# Shaping a helical minibinder against a cupin domain

A phenylalanine on a strand sits amid this site, with a short helix and a long N-terminal stretch nearby. The target is a Burkholderiaceae (S)-ureidoglycine aminohydrolase cupin domain-containing protein, and the binder has 83 residues in two helices. All structures and binding effects here come from computer models, with nothing measured.

Target: MNAFSTTPTISSERAPADIEHMIAGWETWHCDSSTFQHRYVPGATFYVVKGRARLSFAHGVQLDIEGGDFVSIGEGAEALWDIFAPIETRYTYHDGA

Starting binder: HLAMLRFLLRMMARQRRQFMRQMASKLDLLEEVIENGSGEAEEVIEQIIRIYREYLRAVRFFLRMFREYLRFVEEEEEEEEEQ

The predicted pose of the binder on its target:
Amino acid sequence: MNAFSTTPTISSERAPADIEHMIAGWETWHCDSSTFQHRYVPGATFYVVKGRARLSFAHGVQLDIEGGDFVSIGEGAEALWDIFAPIETRYTYHDGA
Amino acid sequence: HLAMLRFLLRMMARQRRQFMRQMASKLDLLEEVIENGSGEAEEVIEQIIRIYREYLRAVRFFLRMFREYLRFVEEEEEEEEEQ
Repeated sequence: MNAFSTTPTISSERAPADIEHMIAGWETWHCDSSTFQHRYVPGATFYVVKGRARLSFAHGVQLDIEGGDFVSIGEGAEALWDIFAPIETRYTYHDGA
Repeated sequence: HLAMLRFLLRMMARQRRQFMRQMASKLDLLEEVIENGSGEAEEVIEQIIRIYREYLRAVRFFLRMFREYLRFVEEEEEEEEEQ
């Protein structure tokens, strides 16, 4: 790791059964199978409603995500998204309302 | 109720662990830069400030979720008692 860089927090975990009331009011994002890069400014948290994807980050960090997963990505992370099955998420930014 | 609260606490614990790792690494780096007389200390300090800012944003976000969930539980229990 470069001594002068920072490593954003990146995590994924299965969401509990009653997650839906916590994500009420979050934005919806939909994307068909594709590949693209996205830089998180600010950080974001999202719940995967359906679909399947792989997110690749610096330093070999990789997440495989699918419906039911809750993902949190810190500011400054740059993700390569590989969407294998059309994905739908409910998301919010860490500084958003 | 317990599963969601444990989940939120785990998410907050992960944020804290990552923050502590990053802070320890940057404080060690700052010490090295100061001991070597390098002009890079200001850059390291700015990185430390950004780590604090992002950590506070993440904590505030998850605490808001925690508080919202506790309110949801309280409202559900009140409705059940009124039945």

Each candidate makes substitutions in the template, the best binder so far.

## F7->H, R14->F, E40->L, F72->M

Binder F7 rests on target E13, P16 and F70, while R14 pairs with target E13. E40 and F72 meet target F4 and H21. Would you expect these substitutions to help engagement?

Prediction: No, they should hinder it. No reliable bound arrangement emerges. Losing nonpolar contact and a salt bridge together may be responsible.

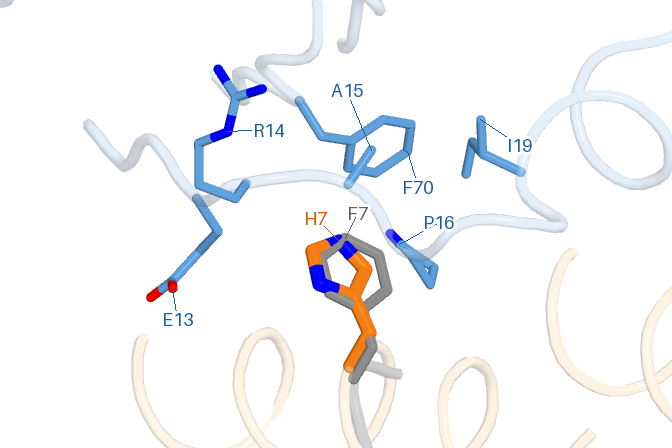
Binder F7->H near target E13, P16 and F70, with the old side chain gray, the new orange and target residues blue. Each close-up shows one of several predicted models, with close polar atoms joined by dashes; the description keeps to bonds found in a majority of the models.

## Q22->T

Binder Q22 hydrogen-bonds to the backbone of target T7. What does threonine do to affinity?

Prediction: Nothing meaningful. It only grazes that residue, suggesting the bond is dispensable here.

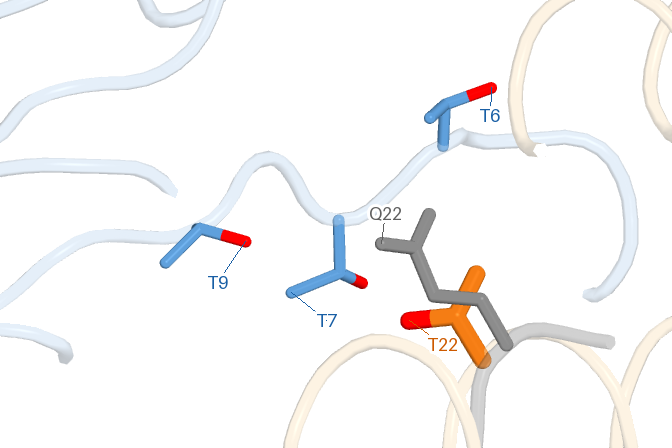
Binder Q22->T near target T6, T7 and T9.

## M11->F, Q22->Y

Binder M11 lies against target F70, and Q22 against target T7. Do two aromatic rings make a better or a worse binder?

Prediction: A worse binder, with no dependable placement. Either ring might crowd the interface.

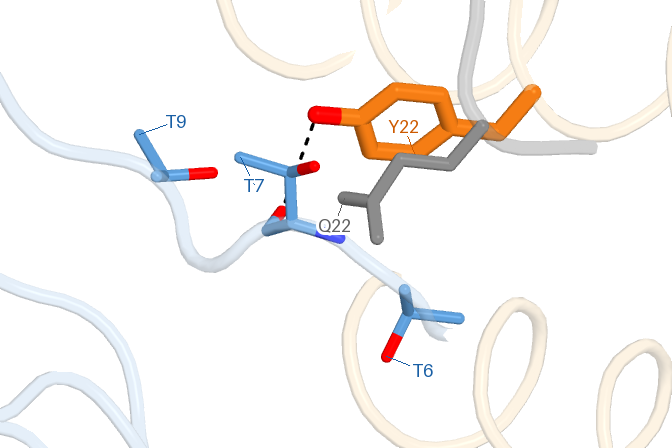
Binder Q22->Y near target T6, T7 and T9.

## R10->H

Binder R10 forms a salt bridge with target E13. Should histidine help?

Prediction: No, engagement seems unaffected. Histidine hydrogen-bonds to the same glutamate, which apparently suffices.

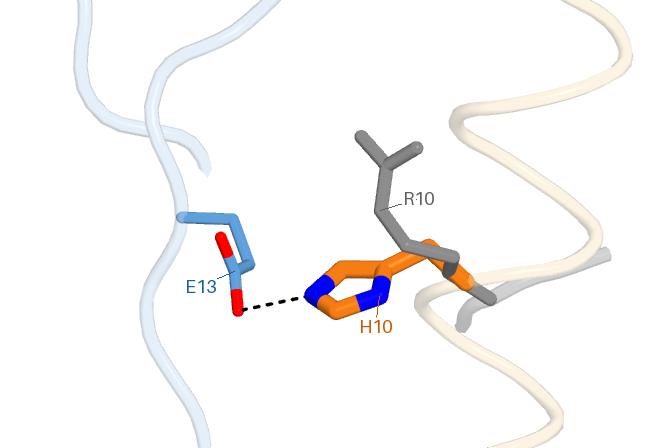
Binder R10->H near target E13.

## K26->S, E54->H

Binder K26 bonds to the target backbone at A3 and S5. E54 bonds to target H94 but sits near the like-charged target E75. What happens to affinity?

Prediction: It holds steady. S26 loses contact and H54 only brushes target E75. Relief from repulsion may offset the lost bonds.

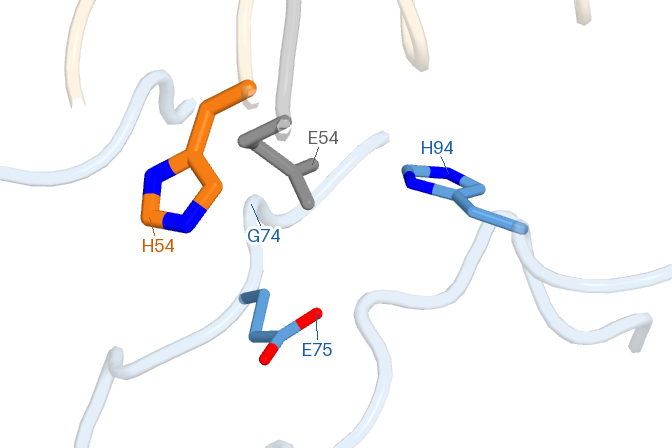
Binder E54->H near target G74, E75 and H94.

## M4->L

Binder M4 nestles among target P16, D18, I19 and M22. Is the leucine version better or worse?

Prediction: Better, and it becomes the template. Leucine keeps those partners, while binder F7 gains target A15 and I19. The branched, less flexible side chain probably seats this end of the helix more snugly.

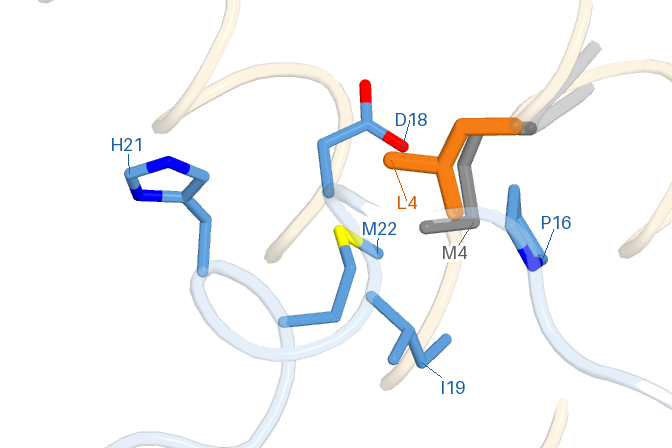
Binder M4->L near target P16, D18, I19 and M22.

## L4->Q, R14->Q, R57->K, E68->A

Binder L4 occupies that same patch, R14 and R57 pair with target E13 and E75, and E68 touches target M22. Would these substitutions help?

Prediction: No, engagement looks unchanged. Q4 keeps target P16 and M22, Q14 hydrogen-bonds to target E13, and K57 preserves the bridge. Such partial replacements seem adequate, though A68 scarcely reaches the target.

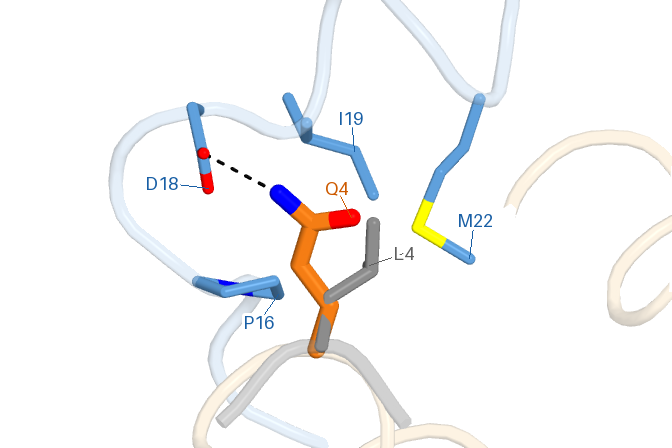
Binder L4->Q near target P16, I19 and M22.

## L4->K, E43->R, R64->E, R71->M

Binder L4 covers target I19 and M22, R64 bonds to target T92, and E43 and R71 have no lasting partners. How does affinity respond?

Prediction: It falls sharply, and no credible complex forms. A charge in the largely nonpolar patch is one suspect, and the reversal at binder position 64 another.

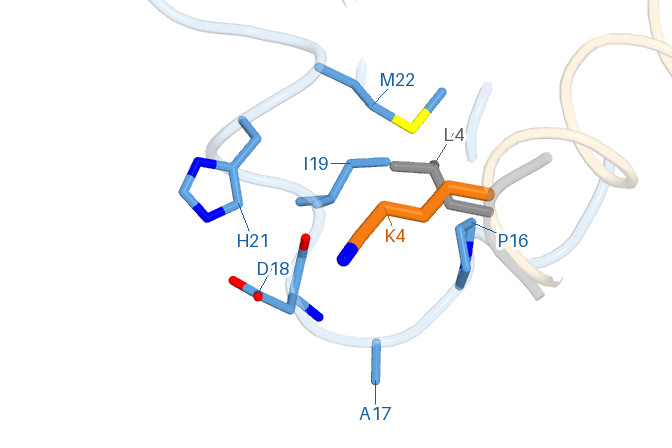
Binder L4->K near target P16, I19 and M22.

## M11->L, Q22->R, A58->I, F62->Y

Binder M11 contacts target F70, and Q22 the backbone of target T7. A58 and F62 make no regular contact. Better binder or worse?

Prediction: Better, so all four carry forward. L11 keeps target F70, R22 skims the N-terminal stretch, and Y62 stays free. I58 and binder F61 both gain target H94. This added packing may explain the gain, though no substitution is isolated.

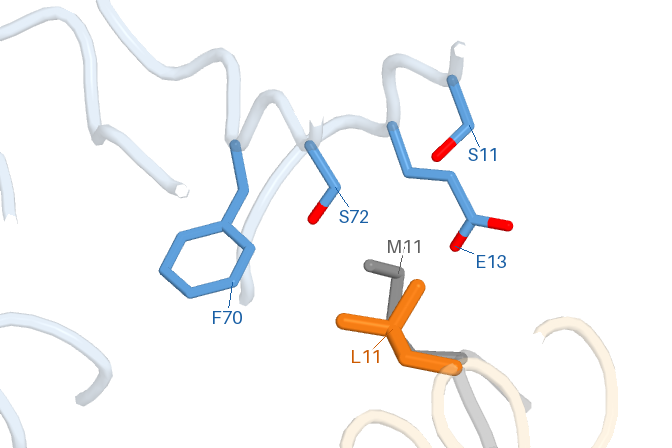
Binder M11->L near target E13 and F70.

## R60->H, F61->L

Binder R60 has no consistent partner, while F61 spans target W26, T45, T92 and H94. Should this pair help?

Prediction: No, engagement stays similar. L61 keeps only the two threonines. New contacts elsewhere, including binder Y62 bonding to target S72, may compensate.

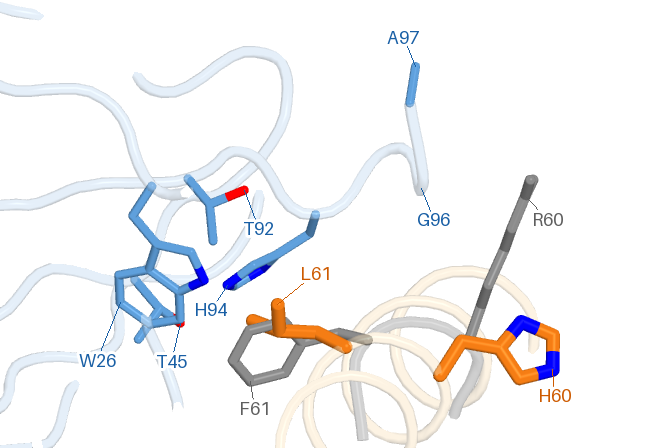
Binder F61->L and R60->H near target W26, T45, T92 and H94.

## Q15->L, K26->L

Binder Q15 lies against target T9, and K26 now just grazes target T6. What do two leucines do to affinity?

Prediction: They raise it, and both join the template. L15 stays on target T9, plausibly suiting its methyl group, while L26 finds no firm contact. Binder Q18 and E54 gain backbone bonds to target I10 and T9, so the benefit may be partly indirect.

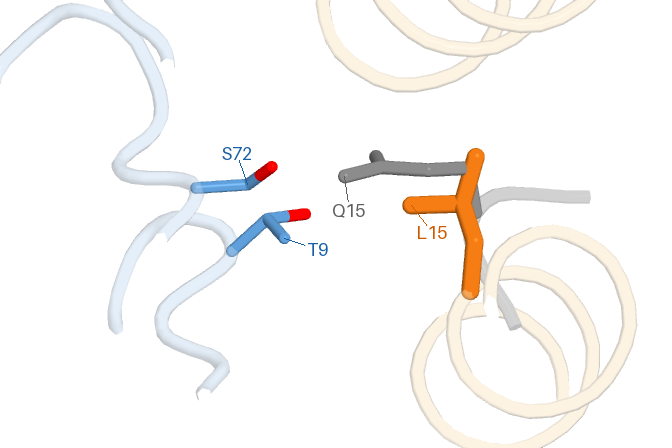
Binder Q15->L near target T9 and S72.

## R14->D, E54->Q, Y62->H, F72->S

Binder R14 pairs with target E13, and E54 bonds to target T9. Y62 bonds to target S72, and F72 leans on target H21. Is this candidate better or worse?

Prediction: Worse. H62 keeps its bond and Q54 shifts to the backbone of target E75, but the salt bridge and ring contact vanish. Aspartate near target E13 probably adds repulsion.

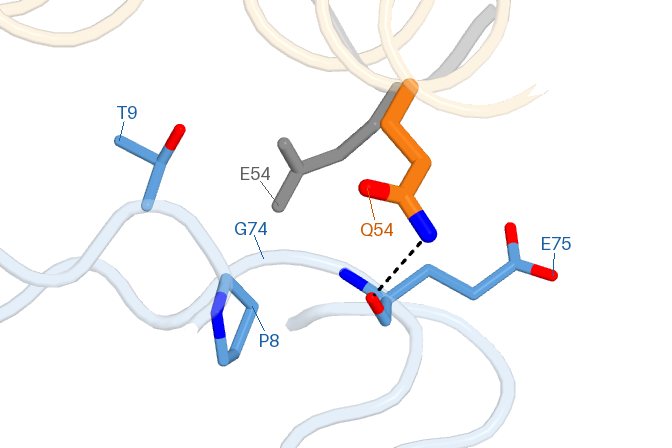
Binder E54->Q near target T9 and E75.

## L4->H, R22->L, L29->I, E54->R

Binder L4 contacts target D18, I19 and M22. R22 and E54 hydrogen-bond along target T7 to T9, and L29 touches target F4. Would you expect a benefit?

Prediction: No, engagement should suffer badly. H4 gains backbone bonds but loses target I19, and the other three largely disengage. The binder's hold probably loosens at both ends of the site.

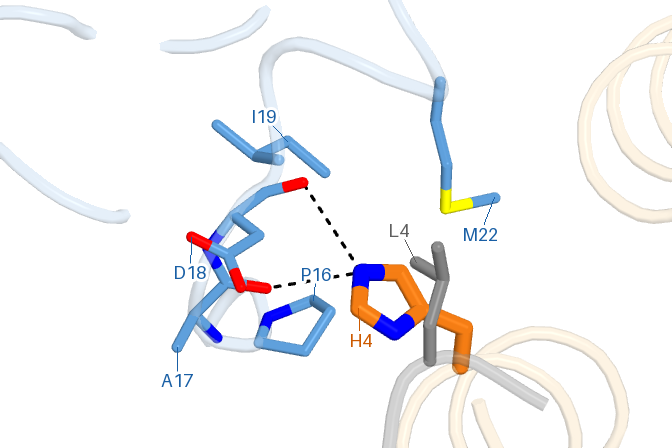
Binder L4->H near target D18, I19 and M22.

## R14->K, V33->L, E40->D, E54->D

Binder R14 pairs with target E13, V33 has no regular partner, E40 touches target F4, and E54 bonds to target T9. Where does affinity go?

Prediction: Up, and all four enter the template. K14 keeps the bridge and adds a bond to the backbone of target S12. D54 bonds to the backbone of target E75 despite their like charges, while L33 and D40 stay clear. The contacts alone do not clearly explain the gain.

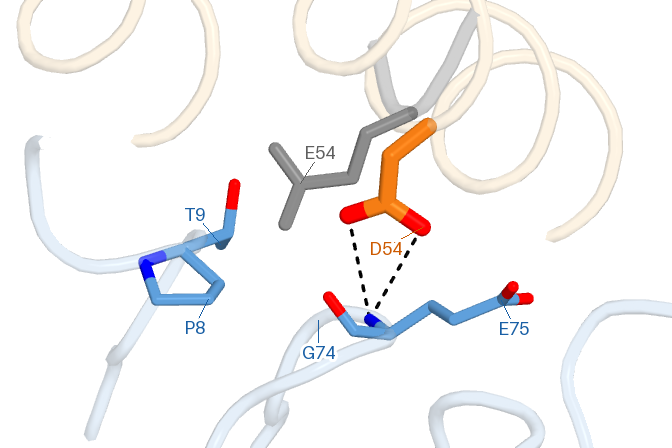
Binder E54->D near target T9, G74 and E75.

## H1->S

Binder H1 only brushes target D18. Does serine make a better or a worse binder?

Prediction: Neither. It hydrogen-bonds to that aspartate, but a bond from a probably mobile chain end may be worth little.

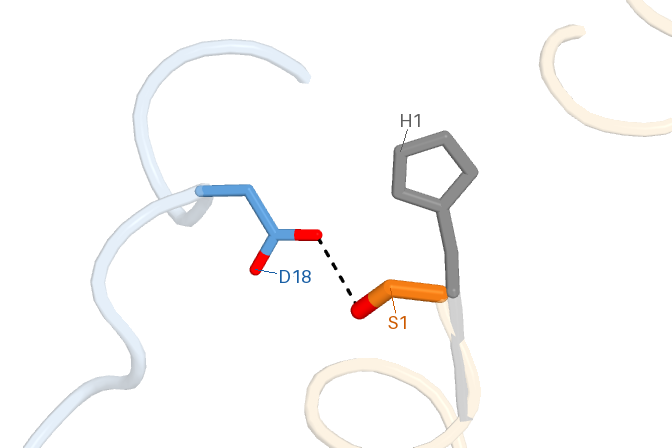
Binder H1->S near target D18.

## F7->V, L15->T, Q18->A, Q47->T

Binder F7 covers target A15, P16, I19 and F70, and L15 meets target T9. Q18 and Q47 bond to target I10 and T6. Should smaller side chains help?

Prediction: No, they should hinder engagement greatly. T15 keeps its partner, but V7 reaches only target E13 and P16, and both glutamine bonds disappear. The shorter residues likely leave gaps.

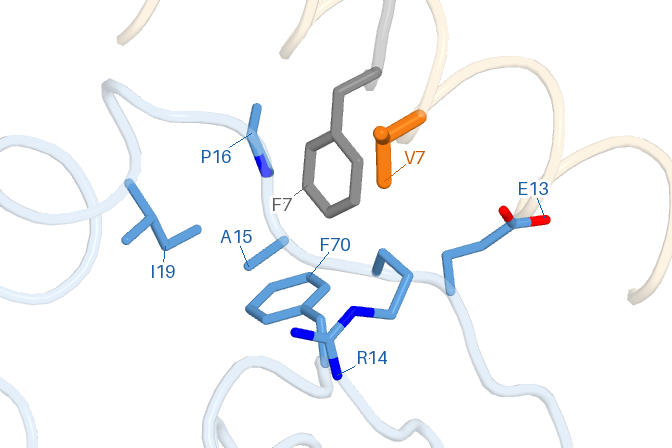
Binder F7->V near target P16, I19 and F70.

## E68->Q, F72->E

Binder E68 and F72 rest against target M22 and H21. What becomes of affinity?

Prediction: It drops. Both positions largely let go, and binder Y69 loses target M22. Since alanine was tolerated at 68 in another combination, the missing ring is the likelier cause.

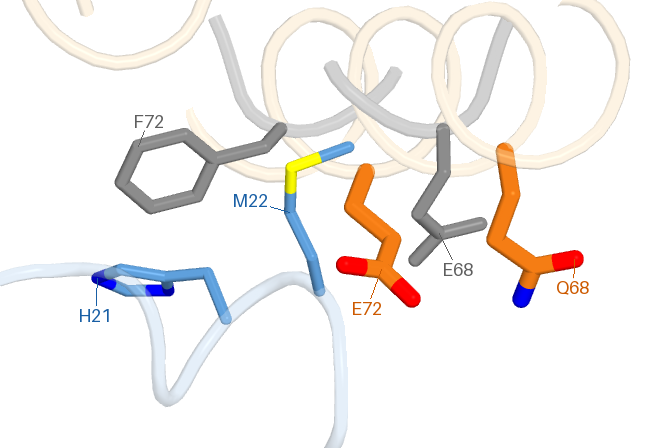
Binder F72->E and E68->Q near target H21 and M22.

## R22->Q, L26->K, D40->E, F72->E

Binder R22 bonds to the backbone of target T7 and P8. L26 now touches target T6, D40 is free, and F72 meets target H21. Better or worse?

Prediction: Worse. K26 regains its original backbone bonds, but Q22 keeps only target T7, E40 stays free, and E72 hardly reaches target H21. Losing the ring may again contribute.

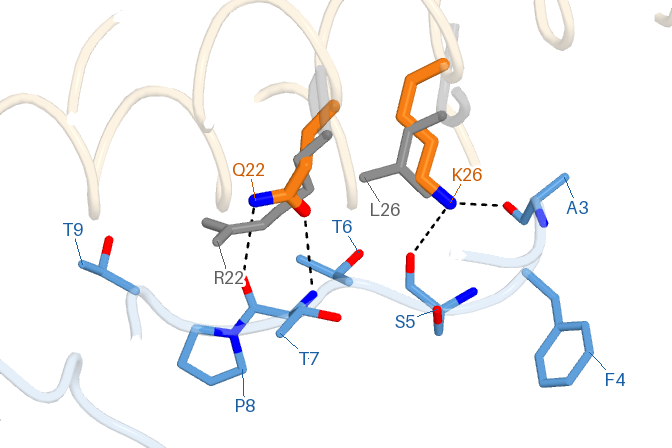
Binder R22->Q and L26->K near target A3, S5, T7 and P8.

## What this target wants

The best design is the template completed by R14->K, V33->L, E40->D and E54->D. It is predicted to bind far better than the start, with a confidently modelled interface.

Final binder: HLALLRFLLRLMAKLRRQFMRRMASLLDLLEELIENGSGDAEEVIEQIIRIYRDYLRIVRFYLRMFREYLRFVEEEEEEEEEQ

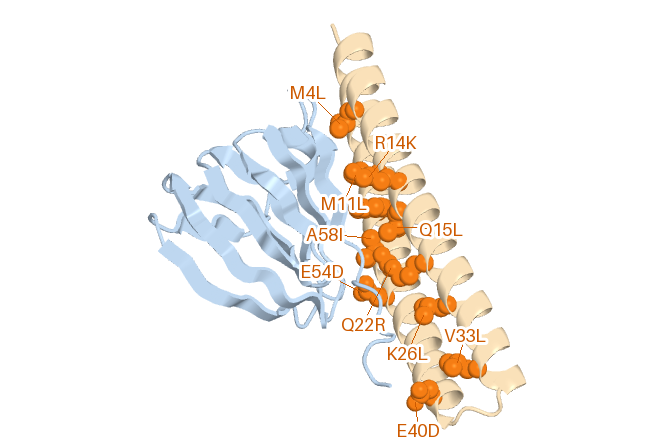
The final complex, with the target pale blue, the binder pale orange and side chains that differ from the start as orange spheres.

The predictions favor nonpolar binder residues around target I19, M22 and F70: leucine at 4, phenylalanine at 7 and leucine at 11. Only the leucine at 4 shows a benefit on its own. Binder I58 and F61 cover target H94, though leucine is tolerated at 61. Every candidate that replaces binder F72, the partner of target H21, fares worse, always with other substitutions alongside.

Target E13 appears to want positive or hydrogen-bonding partners at binder positions 10 and 14, and target E75 pairs with arginine or lysine at 57. Along the target's N-terminal stretch, the favored binder combines leucines at 15 and 26 with hydrogen bonds from Q18, R22 and Q47.

On the evidence of combined substitutions, the predictions argue against a charge at binder position 4, an acid at 14, and giving up the phenylalanines at 7 and 72.